Researcher: The target is a glutaredoxin family protein from an Acidobacteriota bacterium.

Target sequence: MDKVKVYGADWCGDTKRTLKYLDNLGVAYDYINVEQDEQASEWVKQQNDGKERKPTVKVGEHVLSVPSDQELESALRAEGALKA

Starting nanobody, numbered sequentially along the chain: QVQLVESGGGSVQAGGSLRLSCAASGNTFSILFMGWFRQAPGKEREGVAALNTITGTTYYADSVKGRFTVSLDNAKNTVYLQMNSLKPEDTALYYCAASRRGGYDLLDSPGLYNYWGQGTQVTVSA

Predicted complex (target, then binder):
Amino acid sequence: MDKVKVYGADWCGDTKRTLKYLDNLGVAYDYINVEQDEQASEWVKQQNDGKERKPTVKVGEHVLSVPSDQELESALRAEGALKA
Amino acid sequence: QVQLVESGGGSVQAGGSLRLSCAASGNTFSILFMGWFRQAPGKEREGVAALNTITGTTYYADSVKGRFTVSLDNAKNTVYLQMNSLKPEDTALYYCAASRRGGYDLLDSPGLYNYWGQGTQVTVSA
Repeated sequence: MDKVKVYGADWCGDTKRTLKYLDNLGVAYDYINVEQDEQASEWVKQQNDGKERKPTVKVGEHVLSVPSDQELESALRAEGALKA
Repeated sequence: QVQLVESGGGSVQAGGSLRLSCAASGNTFSILFMGWFRQAPGKEREGVAALNTITGTTYYADSVKGRFTVSLDNAKNTVYLQMNSLKPEDTALYYCAASRRGGYDLLDSPGLYNYWGQGTQVTVSA
């Protein structure tokens, strides 16, 4: 599994929670600020019934809308981003 | 493009303090982490402290915990390293670094950092 992408906003508490969780796990990821990237914002809306839900996290083929840490961990394990 | 300019280096007696600054300019909205690395002659570059610019979470090498504090002034796009209780072994060239990405071992993986300053010398005399 190559990359994890977090689409969010700097002010968003759920975005911050998700970034902190990934940082604590040591998982490599790209962070995309949807307020700085119109194409990313539109893509996020397309994934969420027209709503710009933050964060939206792409893990391989999985797209998660405002996931809990447990939901994110499950997706990371399914895509092989967490070893063992 | 991001440019990093360090300042605040110098010479100090053991037990003293110094405050390093790193001013970031350019497309700084893409920066996720900012950190400080140091390199003494004949040694590998080592991570000292890092900060996630979005979450505010800070990370420190064991050798500096309790003595050094990293902080961010978002209004000035400036990261500081407050160095207290300095020891001769802290003598090194200190580099500011910035990354667009999160990853493994933030202090042990200088290759994760996309941008680097030129360094500022810190010398701590006995």

Modeller: All structures and binding outcomes here are computer predictions, not measurements.

Researcher: What does Y104->S in the nanobody's CDR3 do?

Modeller: It is predicted to be harmless, with no real gain. The tyrosine only grazes the target's G26, V27 and A28 loop, so the ring probably contributes little. With serine, a backbone-to-backbone hydrogen bond forms to G26, but the parent sequence stays as it is.

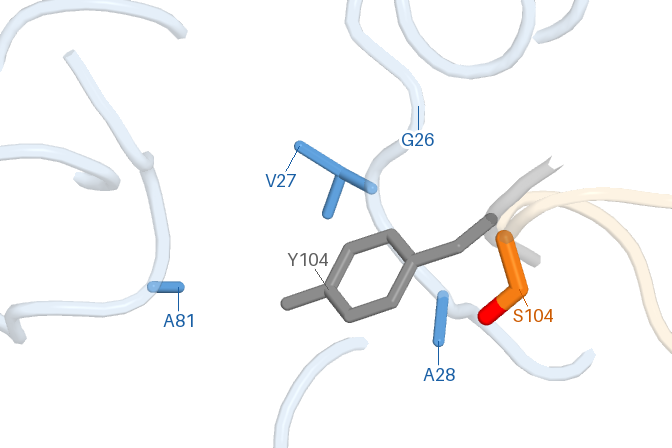
Y104->S near target G26, V27 and A28, with the old side chain gray, the new one orange and target residues blue. Dashes in these pictures mark polar contacts in a single prediction; some don't hold up in repeat predictions, and the text doesn't count them.

Researcher: And G103->F next door?

Modeller: The calculation disfavors it. Glycine skims the same target loop, while the phenylalanine mutant has no reliable docking arrangement. The ring may not fit, or CDR3 may need glycine's flexibility. G103 stays.

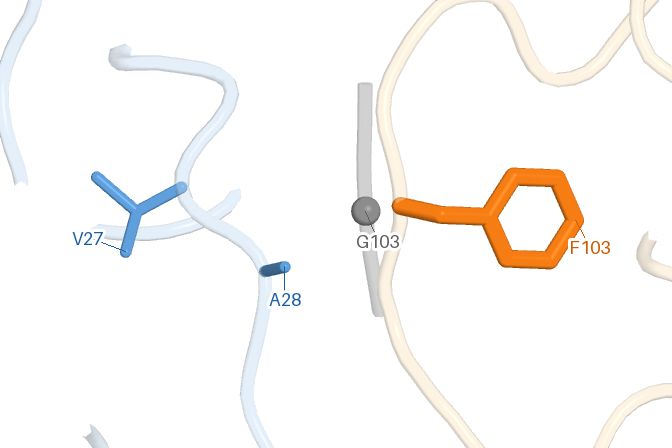
G103->F beside target V27 and A28.

Researcher: What about F33->Y in CDR1 with Y59->W in CDR2?

Modeller: Together they are predicted to strengthen binding greatly. Both face D23 on a target helix. Y33 keeps the phenylalanine's contact and adds a hydrogen bond, its hydroxyl being a natural donor for a carboxylate. The larger W59 rests against D23, which the old tyrosine hardly reached. I can't divide the credit, but this mutant becomes the parent sequence.

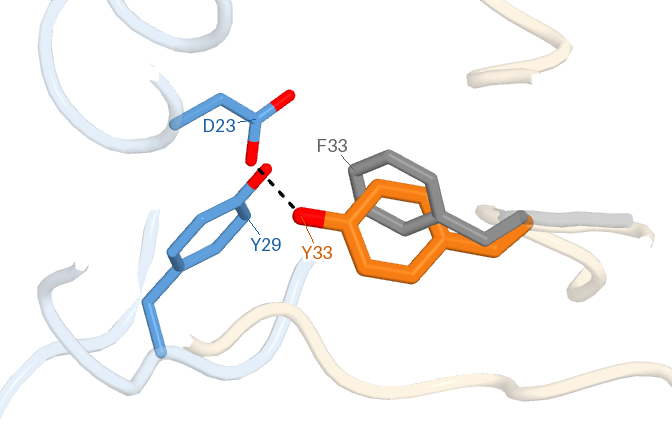
F33->Y with target D23 and Y29.

Researcher: How does R101->E in CDR3 fare?

Modeller: It is expected to hurt. Arginine forms a salt bridge with D30 on a target strand. Glutamate pairs with the target's K3 instead, and the binder's Y104 gains contact with A28, but a negative charge now sits close to D30. That repulsion probably outweighs the gains, so R101 remains.

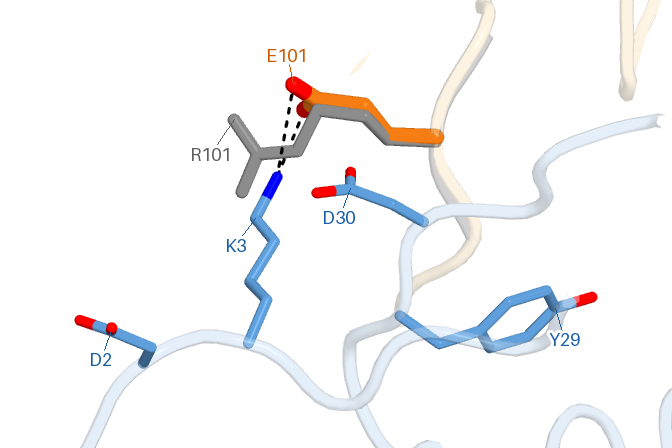
R101->E among target K3, Y29 and D30.

Researcher: Suppose L32->Q in CDR1 comes with G102->A in CDR3.

Modeller: That is a far poorer predicted binder. In the parent sequence, L32 lies against the target's Y29, and G102 hydrogen-bonds to that residue backbone to backbone. The mutant can't be placed with confidence. Either a polar amide at a hydrophobic contact or a methyl crowding the backbone pairing could be responsible. Neither is kept.

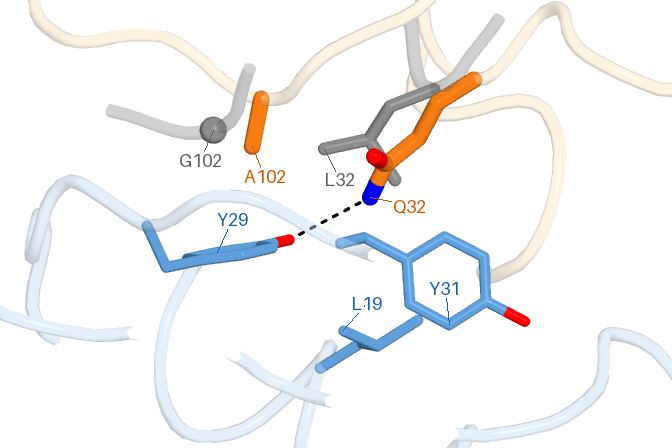
L32->Q and G102->A near target L19, Y29 and Y31.

Researcher: What happens with T55->Y and W59->Y, both in CDR2?

Modeller: The pair is predicted to weaken binding and is dropped. T55 sits against K16, L19 and K20 on the target helix. Tyrosine there gives up K16 but reaches D23 and hydrogen-bonds to it, while position 59 loses its D23 contact. Elsewhere, the binder's S30 bonds to the backbone of target N33, and the G103 backbone bonds to D23, but the R101 salt bridge and Y104's contact with G26 disappear. The binder seems to shift, and the new bonds apparently don't compensate.

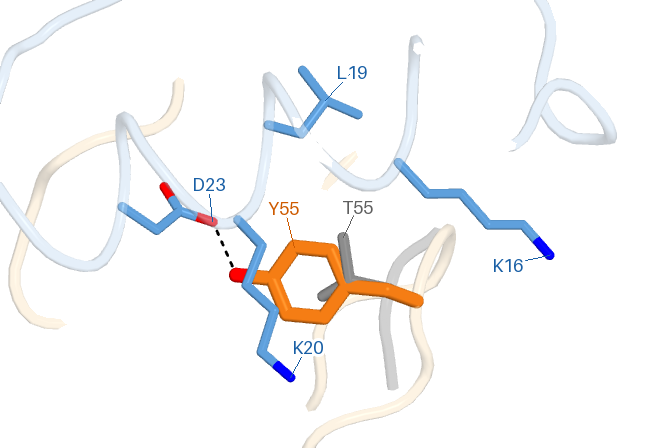
T55->Y alongside target K16, L19, K20 and D23.

Researcher: And N52->I, in the same loop?

Modeller: The calculation strongly disfavors it. Asparagine hydrogen-bonds to the target's D23, and with isoleucine no trustworthy complex emerges. A branched hydrocarbon can't donate that bond and would probably leave the carboxylate poorly satisfied. N52 stays.

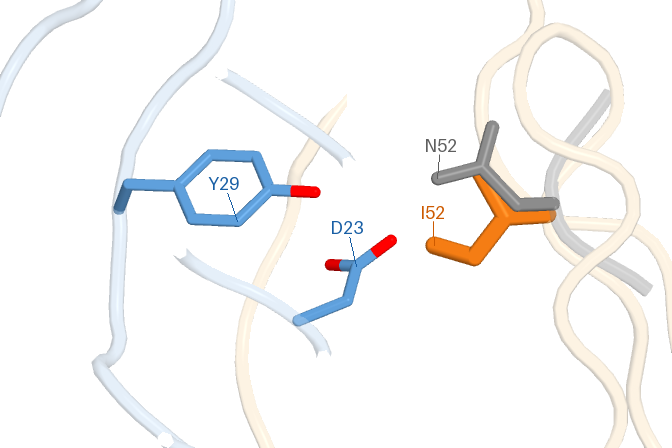
N52->I next to target D23 and Y29.

Researcher: What does I54->F do in CDR2?

Modeller: It is expected to hurt badly. Isoleucine nestles among the target's D10, L19 and Y31, whereas the phenylalanine mutant finds no convincing position. Both side chains are hydrophobic, so I suspect the broad, rigid ring is the wrong size or shape. I54 is retained.

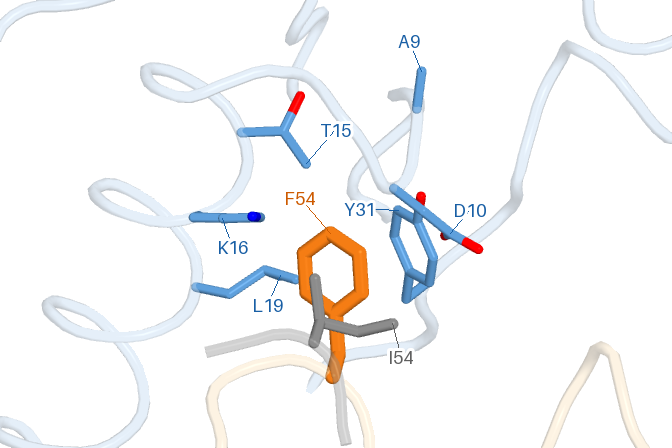
I54->F among target D10, K16, L19 and Y31.

Researcher: How about L32->Y on its own?

Modeller: Predicted binding weakens sharply. Leucine's contact with target Y29 gives way to a tyrosine contact with target Y31. The binder's Y33 now touches Y29, and Y104 gains a backbone bond to G26. Those changes don't readily explain so large a drop, though leucine may simply fit the strand better. We keep L32.

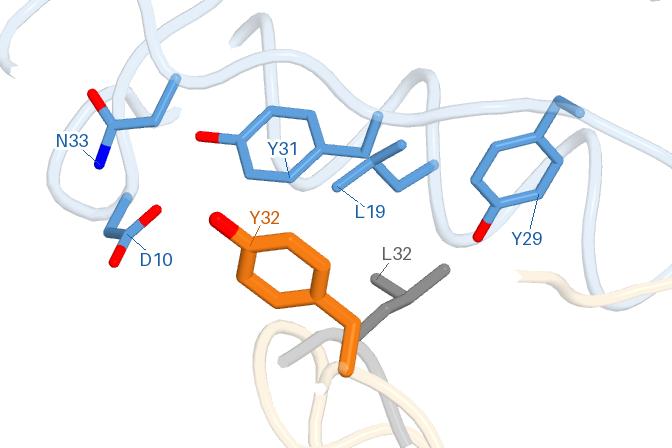
L32->Y near target Y29 and Y31.

Researcher: What of G103->Y combined with Y104->H?

Modeller: This mutant is predicted to be very harmful and is set aside. Y103 only brushes the target's A28, and H104 touches G26 as the tyrosine did, so the contacts reveal little. Bulk at 103 is a plausible cause, given the phenylalanine result, but histidine may share the blame.

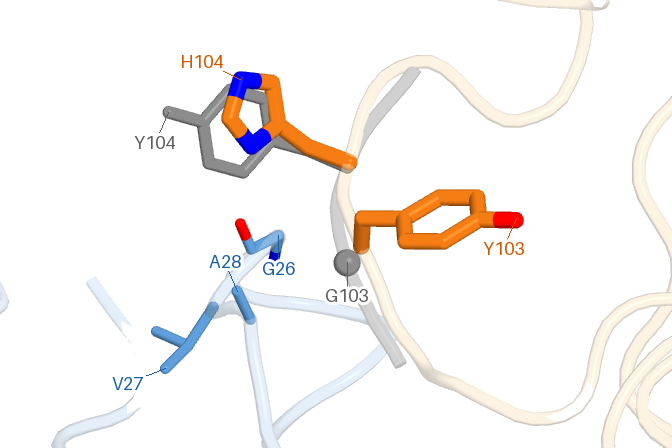
G103->Y and Y104->H beside target G26, V27 and A28.

Researcher: How does R101->H compare?

Modeller: The calculation is indifferent to it. Histidine replaces the salt bridge to target D30 with hydrogen bonds to both D30 and K3. Taken with the glutamate result, this suggests a compatible polar partner is enough and a full positive charge is optional. The parent sequence keeps arginine.

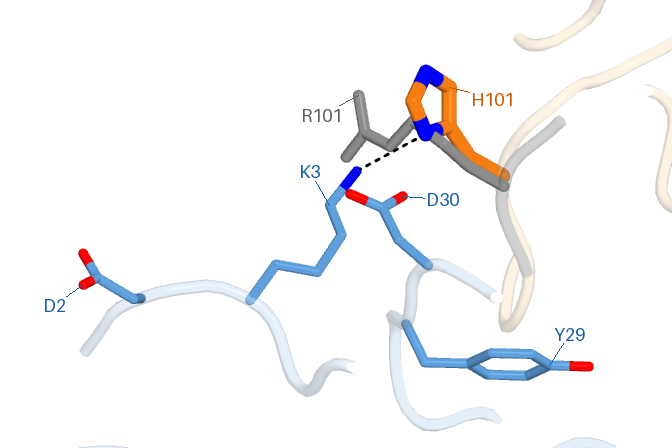
R101->H among target K3, Y29 and D30.

Researcher: What does Y104->S do in the current parent sequence?

Modeller: Here it is favored by the calculation, and it is carried forward. Both residues touch the target's G26, so the contacts don't explain the gain. Serine may be easier to accommodate against that loop. The same substitution was neutral before Y33 and W59 arrived, so its value appears to depend on context.

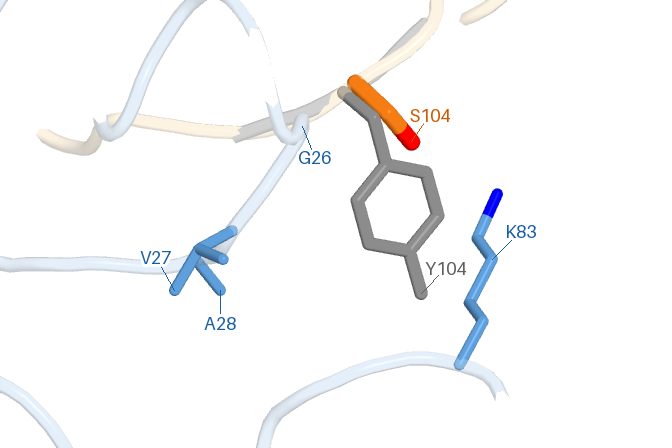
Y104->S near target G26, V27, A28 and K83.

Researcher: And T55->V together with S104->I?

Modeller: They make a much poorer predicted binder, and neither is adopted. Valine keeps threonine's contacts with target K16, L19 and K20, while isoleucine keeps G26 and adds K83. Each substitution swaps a hydroxyl-bearing side chain for a hydrocarbon near lysine, which might be costly, but the contacts don't identify a culprit.

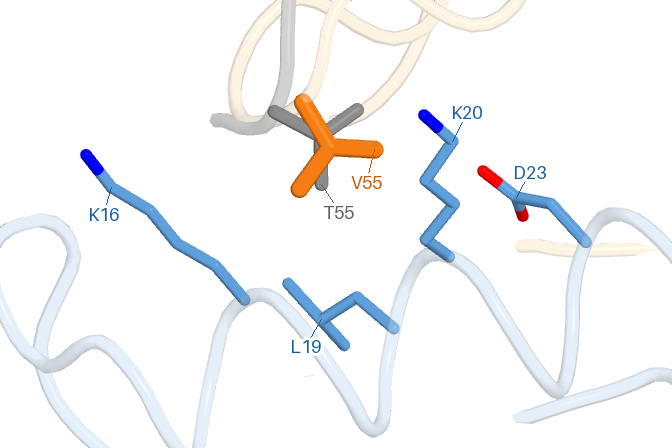
T55->V against target K16, L19, K20 and D23.

Researcher: What about Y33->R with I54->L?

Modeller: The combination is strongly disfavored by the calculation. Arginine might seem suited to the target's D23, yet it makes no lasting contact, so the tyrosine's bond and ring contact are lost. Leucine keeps D10, L19 and Y31 and adds K16. CDR2 also changes partners: N52 bonds to target Y29, T55 leaves K16 and bonds to D23, and T57 meets D23. Losing tyrosine is a likely cost, though leucine's effect isn't separable. Both are discarded.

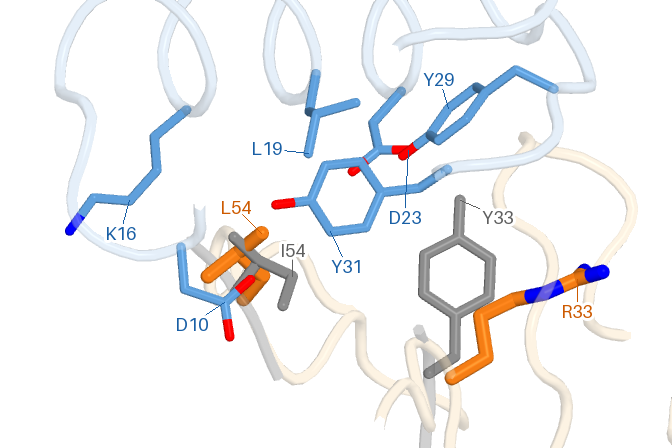
Y33->R and I54->L with target D10, K16, L19, D23, Y29 and Y31.

Researcher: Does D105->N in CDR3 matter?

Modeller: It is predicted to leave binding essentially unchanged. Neither residue holds a contact with the target, which probably explains why removing the charge matters so little. D105 remains.

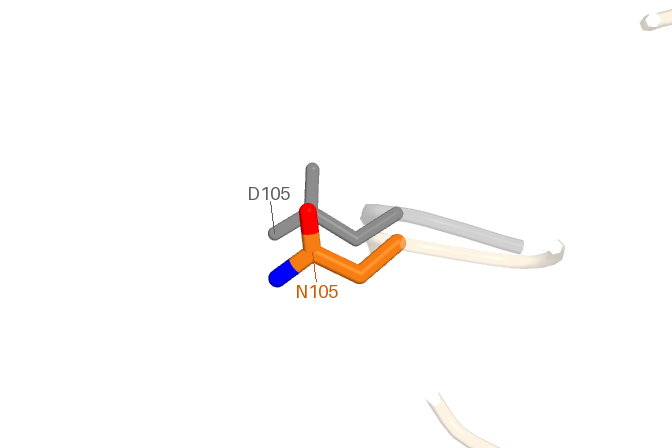
D105->N, with no target residue close enough to draw.

Researcher: How about Y33->W with L112->M in CDR3?

Modeller: That pair is expected to hurt considerably, so it isn't kept. Tryptophan still touches the target's D23 but loses the hydrogen bond, and position 112 doesn't engage the target either way. The contacts of T55 with K16, W59 with D23 and S104 with G26 vanish, although L32 gains target Y31 and S104 bonds to the D23 backbone. The larger ring may displace its neighbours, but I can't exclude an indirect effect of methionine.

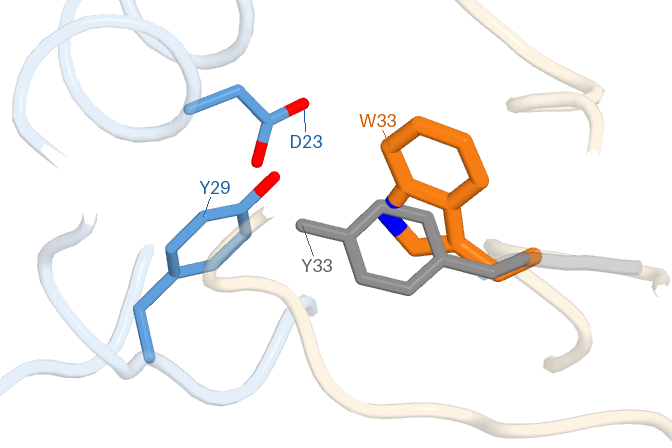
Y33->W beside target D23 and Y29.

Researcher: And T57->W in CDR2 with G103->M?

Modeller: They are predicted to weaken binding severely. Tryptophan leans on the target's K20, which threonine scarcely reached, and methionine skims G26, V27 and A28 much as glycine did. No lost contact explains the drop. Every mutant replacing G103 has fared worse, which points there without clearing W57. The parent sequence is unchanged.

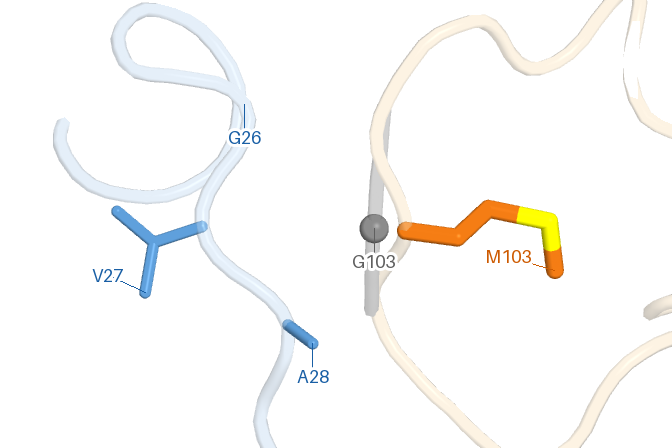
G103->M near target G26, V27 and A28.

Researcher: What does S99->A do at the base of CDR3?

Modeller: It is expected to help, and it joins the parent sequence. Neither serine nor alanine makes a persistent target contact, so any benefit is presumably indirect, perhaps through how the loop is supported.

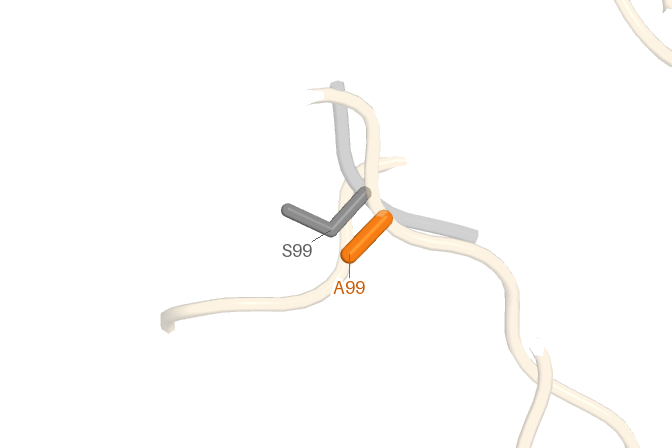
S99->A, with no target residue near enough to show.

Researcher: And F29->Q in CDR1 with T57->S?

Modeller: The pair is predicted to be harmless but no better, so it isn't carried forward. Glutamine touches the target's Q36 as phenylalanine did, and serine, like threonine, only grazes K20. Neither contact seems very selective.

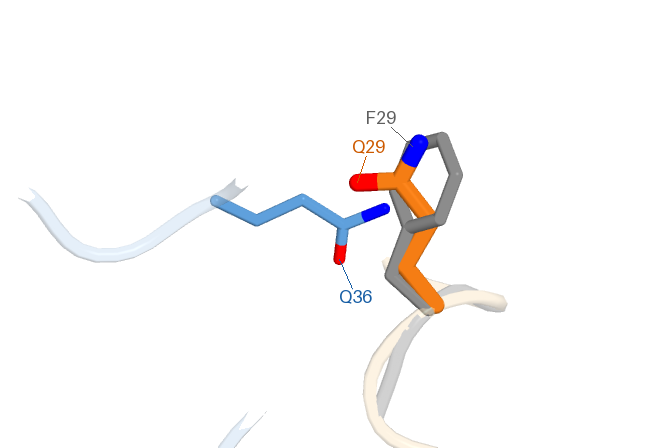
F29->Q next to target Q36.

Researcher: Which design comes out best overall?

Modeller: The one carrying F33->Y, Y59->W, S99->A and Y104->S. It is a far better predicted binder than the start, with a confidently modelled interface.

Its sequence is: QVQLVESGGGSVQAGGSLRLSCAASGNTFSILYMGWFRQAPGKEREGVAALNTITGTTWYADSVKGRFTVSLDNAKNTVYLQMNSLKPEDTALYYCAAARRGGSDLLDSPGLYNYWGQGTQVTVSA

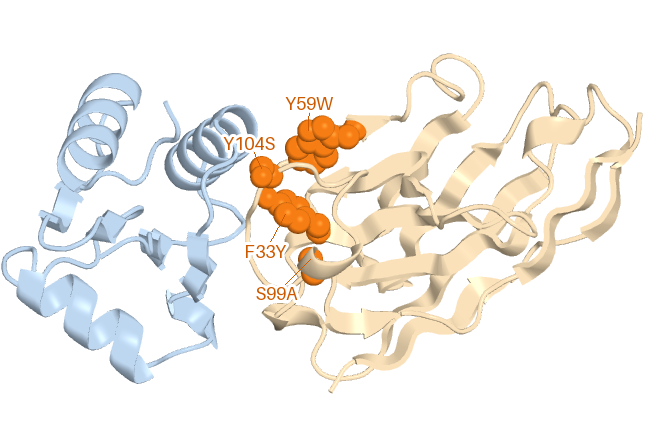
The final complex, with the target pale blue, the binder pale orange and side chains that differ from the start as orange spheres.

Researcher: So what does this target want from a binder?

Modeller: The predictions favor surrounding the target's D23 with hydrogen-bond donors and aromatic rings: the binder's N52 and Y33 bond to it, and W59 lies against it. They favor aliphatic side chains of moderate size at L32, against target Y29, and at I54, among target D10, L19 and Y31. The best design also keeps a small polar T55 against the helix at K16, L19 and K20.

In CDR3, they favor arginine or histidine at 101 facing target D30, the G102 backbone pairing with target Y29, glycine at 103, serine at 104 beside target G26, and alanine at 99. Binder positions 29 and 105 look tolerant of the changes tried.

They disfavor aromatic rings at 32, 54 and 103, a hydrophobic replacement for N52 and a negative charge at 101. Replacing Y33 also looks risky, though that evidence comes only from paired substitutions. Extra contacts alone are a poor guide, since several mutants gain them and are still predicted to bind more weakly.